# Designing an antibody against a DUF538 protein, variant by variant

The target is a DUF538 family protein from Magnoliopsida.

Target sequence: MKMATALLEEFGLPLGLLPLAEVIEVGFVRATGYMWITQRKKVEHRFKMVSKQVSYDAEITGYVKAKCIKKLKGVKAKELMLWPPVNEITVDHPPTGKIHFKSLAGVTKTFPVEAFAAGQ

Starting antibody Fv, numbered sequentially along each chain: VH: QVQLVQSGAEVKKPGSSVKVSCKASGGTFRRDNIHWVRQAPGQGLEWMGIIIVARDKAYYNQRFKGRVTITADESTSTAYMELSSLRSEDTAVYYCARDEPSVFSREGFSVWGQGTLVTVSS VL: DIVMTQTPLSLSVTPGQPASISCRSSQSLDDDDGYSSVHWYLQKPGQSPQLLIYETSNRASGVPDRFSGSGSGTDFTLKISRVEAEDVGVYYCMQYDFGQVTFGQGTKLEIK

Every structure and change in binding here comes from calculation, not experiment.

## 1. Heavy-chain F104→Y / light-chain F98→Y

Turning both phenylalanines into tyrosines improves predicted binding, and this variant becomes the working design. In CDR-H3, the ring at 104 still rests against target helix residues M3 and A6 but leaves K2. In CDR-L3, position 98 goes from no stable contact to grazing target R30. These small shifts do not explain the gain, and neither mutation can be credited alone.

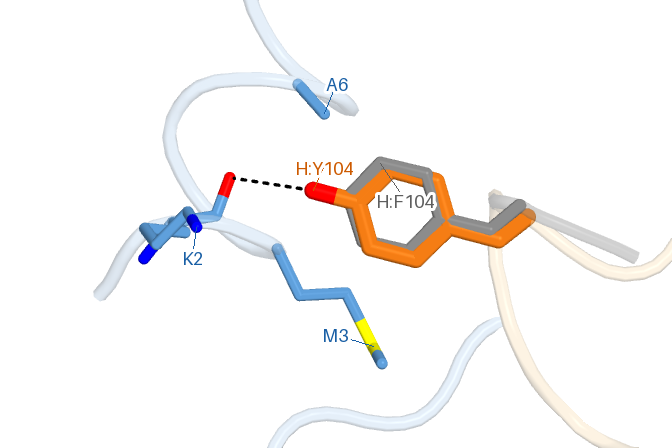
Heavy-chain F104→Y beside target K2, M3 and A6, with the old side chain gray, the new one orange and target residues blue. Throughout, dashed lines are the polar contacts of just the one model drawn; some don't hold up in repeat predictions, and the text doesn't count them.

## 2. Heavy-chain S105→F / light-chain D31→S / light-chain Y96→G

This trio underperforms badly in silico and is dropped. Previously, heavy-chain S105 made a backbone hydrogen bond to target R30, light-chain Y96 lay against target R30 and A31, and light-chain D31 sat near the like-charged target E10. The variant cannot be placed reliably, but losing the tyrosine ring or adding bulk at 105 may outweigh any relief from repulsion.

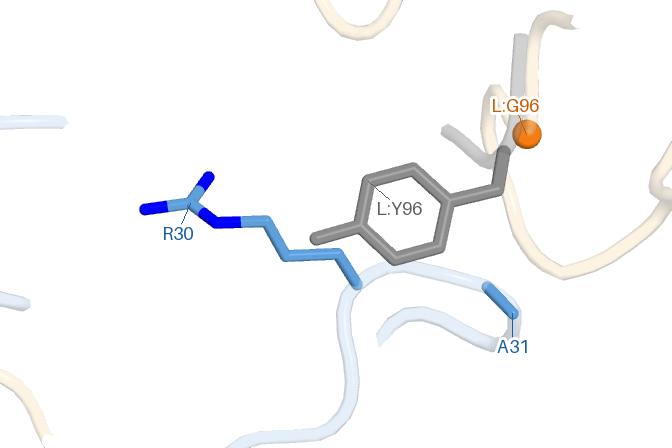
Light-chain Y96→G near target R30 and A31, overlaid on the earlier pose.

## 3. Heavy-chain S102→P

With proline at this CDR-H3 position, computed binding falls sharply, so serine stays. The serine touches target M3 and pairs backbone to backbone with strand residue F28. Proline keeps neither contact, and its neighbors suffer too: heavy-chain P101 loses target F28 and W36, and heavy-chain V103 loses target A6. Proline's rigid ring and missing amide hydrogen probably prevent pairing at this position.

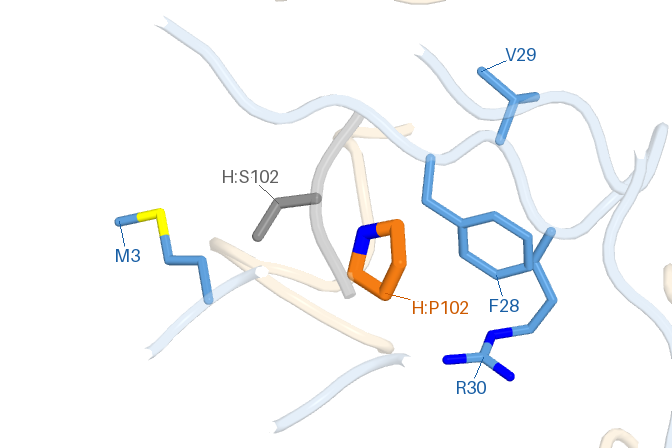
Heavy-chain S102→P with target M3, F28, V29 and R30.

## 4. Heavy-chain E100→V / S102→P / R106→N

The calculation strongly disfavors these CDR-H3 mutations, and none is kept. No dependable complex emerges. Proline at 102 is already damaging alone, and asparagine at 106 lacks the charge for arginine's salt bridge to target E10. Heavy-chain E100 only skimmed target F28, and its part is unclear.

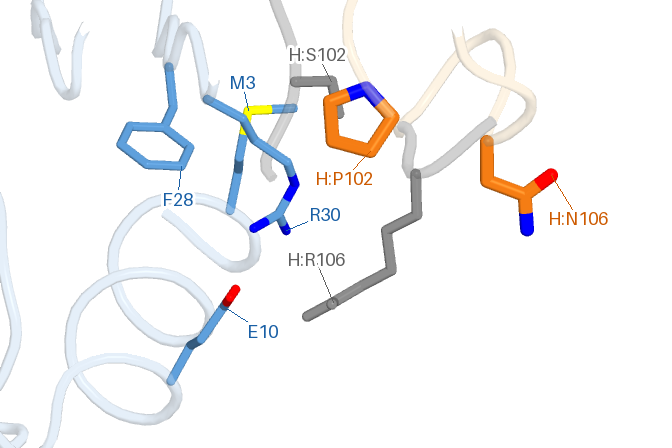
Heavy-chain S102→P / R106→N on the earlier pose, with target M3, E10, F28 and R30.

## 5. Heavy-chain I50→L / R55→W / Y59→Q

Predicted binding is greatly reduced by this CDR-H2 set, so the working design stands. There, heavy-chain R55 lies against target Y34 and W36, hydrogen-bonds to Y34 and forms a salt bridge with E59. Heavy-chain Y59 contacts target T32 and hydrogen-bonds to Y63, while heavy-chain I50 just brushes target V29 and T32. The variant's placement is uncertain, but tryptophan cannot supply arginine's charge, nor glutamine tyrosine's ring.

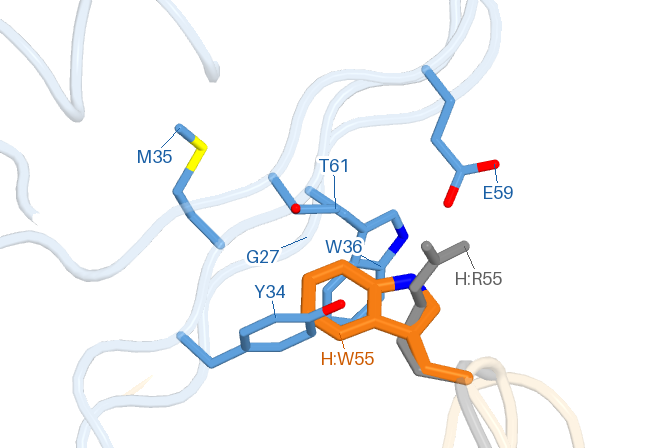
Heavy-chain R55→W on the earlier pose, near target Y34, W36 and E59.

## 6. Heavy-chain R55→V

Valine alone at 55 is computed to be highly unfavorable and is discarded. The antibody no longer settles into a convincing position. Arginine likely suits this patch because it can lie along target Y34 and W36 while presenting a positive charge to E59, a combination that short, neutral valine cannot offer.

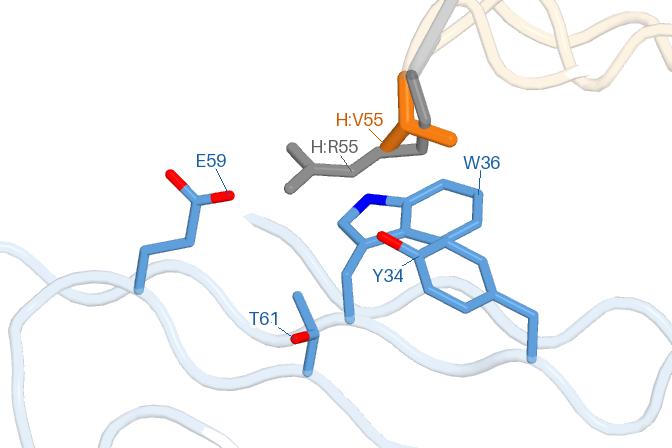
Heavy-chain R55→V overlaid on the earlier pose, with target Y34, W36, E59 and T61.

## 7. Heavy-chain R55→Y / heavy-chain S102→R / light-chain V101→T

Computed binding drops steeply with these mutations, which are left behind. They alter the arginine that engages target E59, the serine paired with target F28, and a CDR-L3 valine that grazes target A31. The new contacts cannot be read with confidence, though variant 6 suggests that losing heavy-chain R55 could be enough.

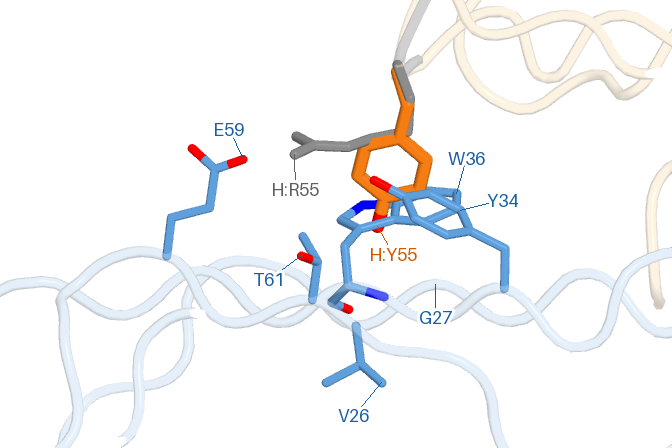
Heavy-chain R55→Y on the earlier pose, beside target Y34, W36 and E59.

## 8. Heavy-chain V103→T

This CDR-H3 swap underperforms by a wide margin in silico, and valine remains. Valine nestles against target helix residues M3, A6 and L7, with a backbone hydrogen bond to target R30. Threonine scarcely reaches M3. The interface shifts as well: heavy-chain Y104 picks up target L7 and E10, while heavy-chain A54 and P101 lose target W36. Since valine and threonine are similar in size, the likely problem is a hydroxyl on a hydrophobic patch.

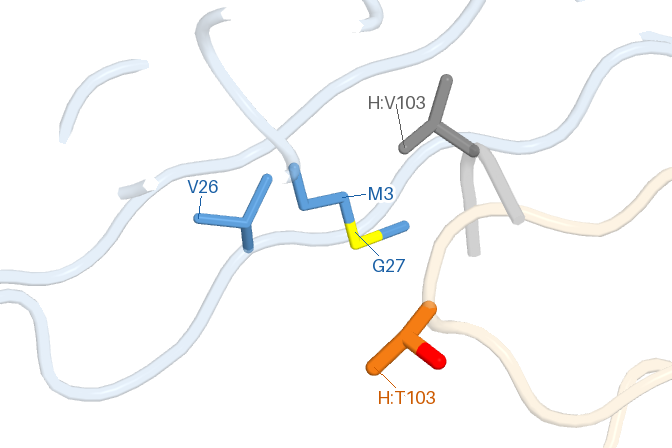
Heavy-chain V103→T with target M3, V26 and G27, the old binder overlaid on the new pose.

## 9. Heavy-chain N33→Y / heavy-chain Y59→S / light-chain D97→K

Together these are heavily disfavored by the calculation and set aside. Heavy-chain N33 had rested on target V29, heavy-chain Y59 on target T32 and Y63, and light-chain D97 only faintly on target R30. With no trustworthy structure for the variant, crowding at 33 and a missing ring at 59 are only possible explanations.

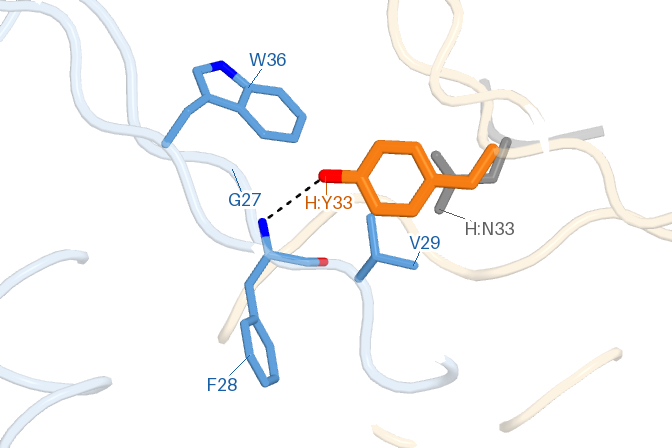
Heavy-chain N33→Y near target G27, F28, V29 and W36.

## 10. Heavy-chain R55→V / heavy-chain Y59→M / light-chain D33→R

This combination greatly reduces predicted binding and is not adopted. Valine at 55 retains target W36 but loses Y34 and E59. Methionine at 59 still covers target T32 and Y63, without the hydrogen bond. Light-chain R33 meets target E9 and E10, where aspartate hardly reached E10, but that apparently cannot offset the lost polar contacts.

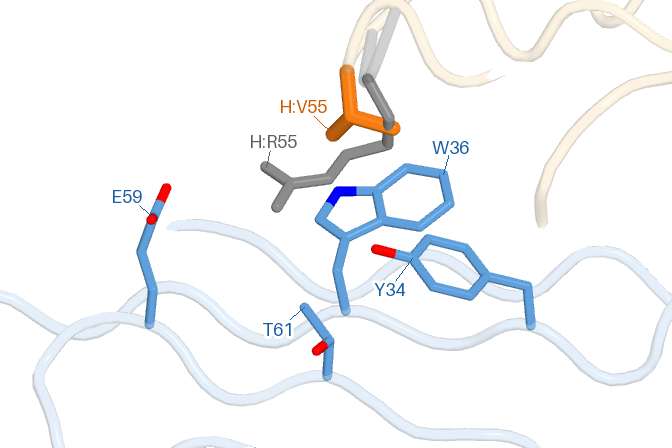
Heavy-chain R55→V with target Y34, W36, E59 and T61.

## 11. Heavy-chain P101→S

Serine outperforms proline here in silico and joins the working design. It keeps the contact with target W36, although the backbone hydrogen bond from 101 to target F28 disappears. The contacts do not account for the gain; a less constrained CDR-H3 is one possibility.

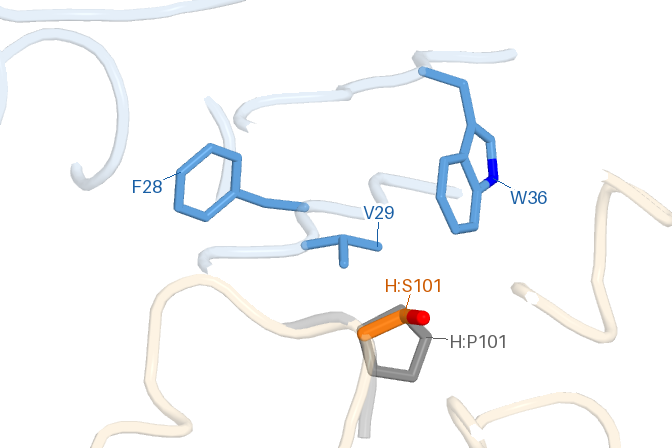
Heavy-chain P101→S beside target F28, V29 and W36.

## 12. Heavy-chain R31→G / light-chain Y96→N

Computed binding goes down with this pair, so neither carries forward. Asparagine at 96 trades tyrosine's packing against target R30 and A31 for a backbone hydrogen bond with A31. Glycine at 31 gives up a marginal touch on target M3, and neighboring heavy-chain R30 loses its salt bridge to target E25. Either mutation could be responsible.

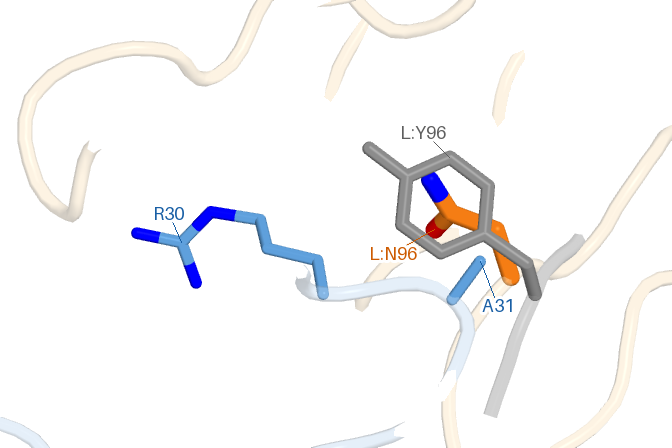
Light-chain Y96→N with target R30 and A31.

## 13. Light-chain D32→N / D97→I

Replacing these aspartates leaves predicted binding essentially unchanged, and the working design keeps both. Position 32, in CDR-L1, exchanges a hydrogen bond with target H93 for contact with A66, while 97 loses its faint touch on target A31. Neither negative charge seems essential.

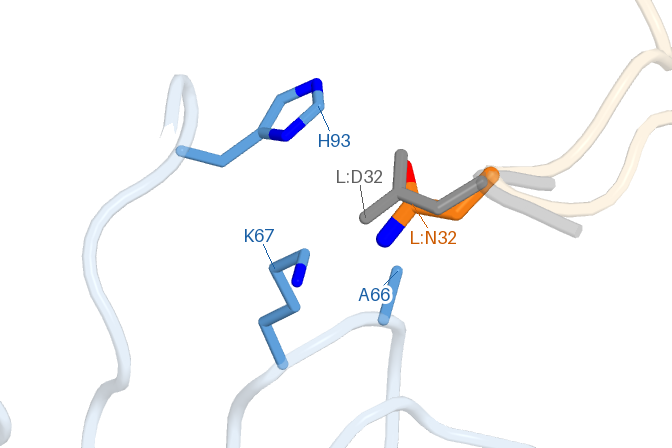
Light-chain D32→N near target A66, K67 and H93.

## 14. Heavy-chain S102→D

Aspartate at 102 is computed to be about neutral, and serine is retained. Both make the backbone hydrogen bond with target F28. Set beside the proline result, this suggests that the backbone matters more here than the exact side chain.

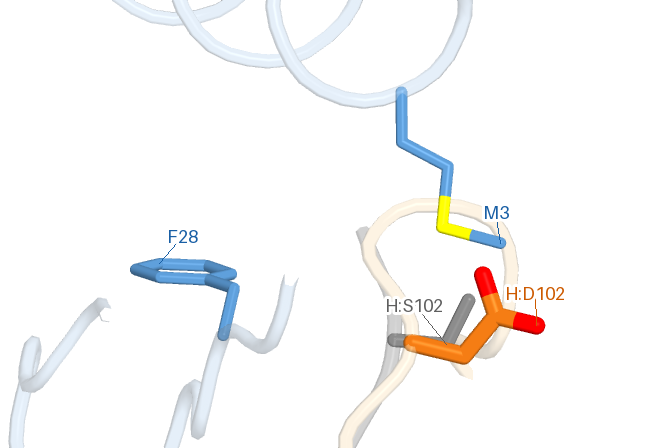
Heavy-chain S102→D beside target M3 and F28.

## 15. Heavy-chain N33→V / D99→E / G108→L

The calculation favors this trio, which becomes the working design. Aspartate at 99 made no lasting contact, whereas glutamate, one carbon longer, reaches target V29 and hydrogen-bonds to the backbone of target R30 and A31. Valine at 33, in CDR-H1, keeps the contact with target V29 and gives it a nonpolar partner. Leucine at 108 lightly brushes target R30 and A31, which glycine did not. The glutamate is an appealing explanation, but no variant isolates it.

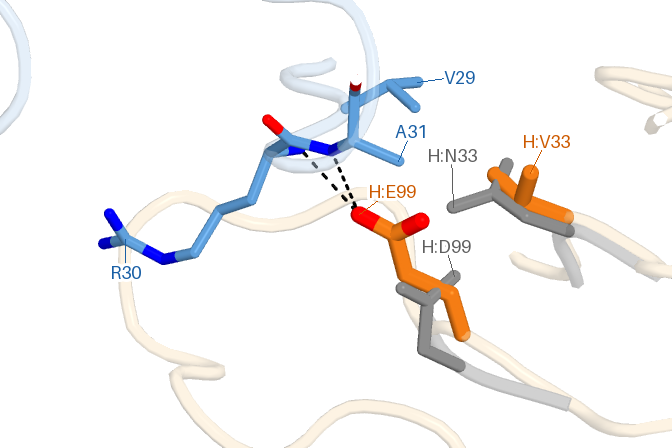
Heavy-chain D99→E / N33→V with target V29, R30 and A31.

## 16. Heavy-chain R30→Q / R106→K

Predicted binding holds roughly level when these arginines are replaced, and the working design stays as it is. Glutamine loses the salt bridge to target E25. Lysine loses the one to target E10 while remaining near the positive target R30. Heavy-chain R31 takes over the pairing with E25, which may cushion the change.

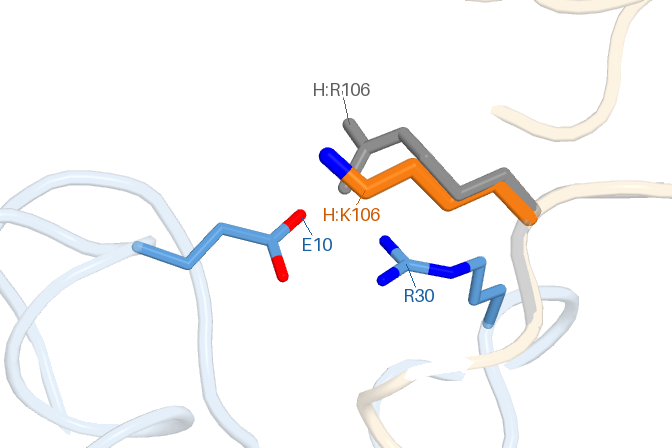
Heavy-chain R106→K near target E10 and R30.

## The final design

Variant 15 is the best overall, with predicted binding far better than at the start and a confidently modelled interface. It carries heavy-chain N33→V / D99→E / P101→S / F104→Y / G108→L and light-chain F98→Y.

Final sequence: VH: QVQLVQSGAEVKKPGSSVKVSCKASGGTFRRDVIHWVRQAPGQGLEWMGIIIVARDKAYYNQRFKGRVTITADESTSTAYMELSSLRSEDTAVYYCAREESSVYSRELFSVWGQGTLVTVSS VL: DIVMTQTPLSLSVTPGQPASISCRSSQSLDDDDGYSSVHWYLQKPGQSPQLLIYETSNRASGVPDRFSGSGSGTDFTLKISRVEAEDVGVYYCMQYDYGQVTFGQGTKLEIK

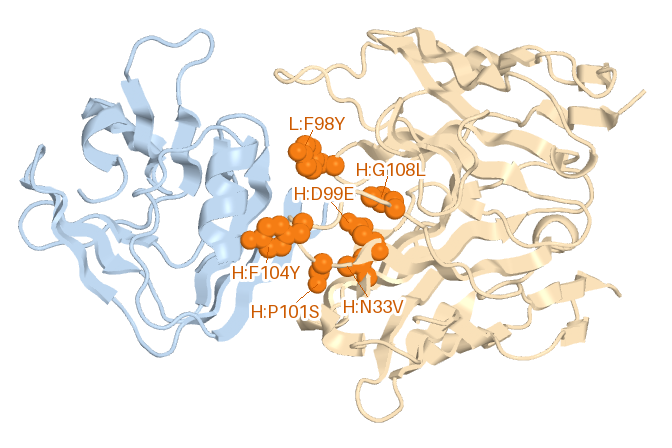
The final complex, with the target pale blue, the binder pale orange and side chains that differ from the start as orange spheres.

## What this target wants

The predictions most clearly favor three heavy-chain features: arginine at 55 to span target Y34, W36 and E59; a small hydrophobic side chain at 103 against target M3, A6 and L7; and a backbone at 102 that can pair with target F28.

With less direct evidence, they favor valine at heavy-chain 33 and glutamate at 99 around target V29, and tyrosines at heavy-chain 59 and 104 and light-chain 96 and 98. In the final model, light-chain Y98 lies against target T32, G33 and K65 and hydrogen-bonds to the backbone of V64. Serine is preferred over proline at heavy-chain 101, while the arginines at heavy-chain 30 and 106 and the aspartates at light-chain 32 and 97 appear replaceable.

The calculations argue most firmly against removing the arginine at heavy-chain 55, placing proline at 102, or introducing a polar group at 103.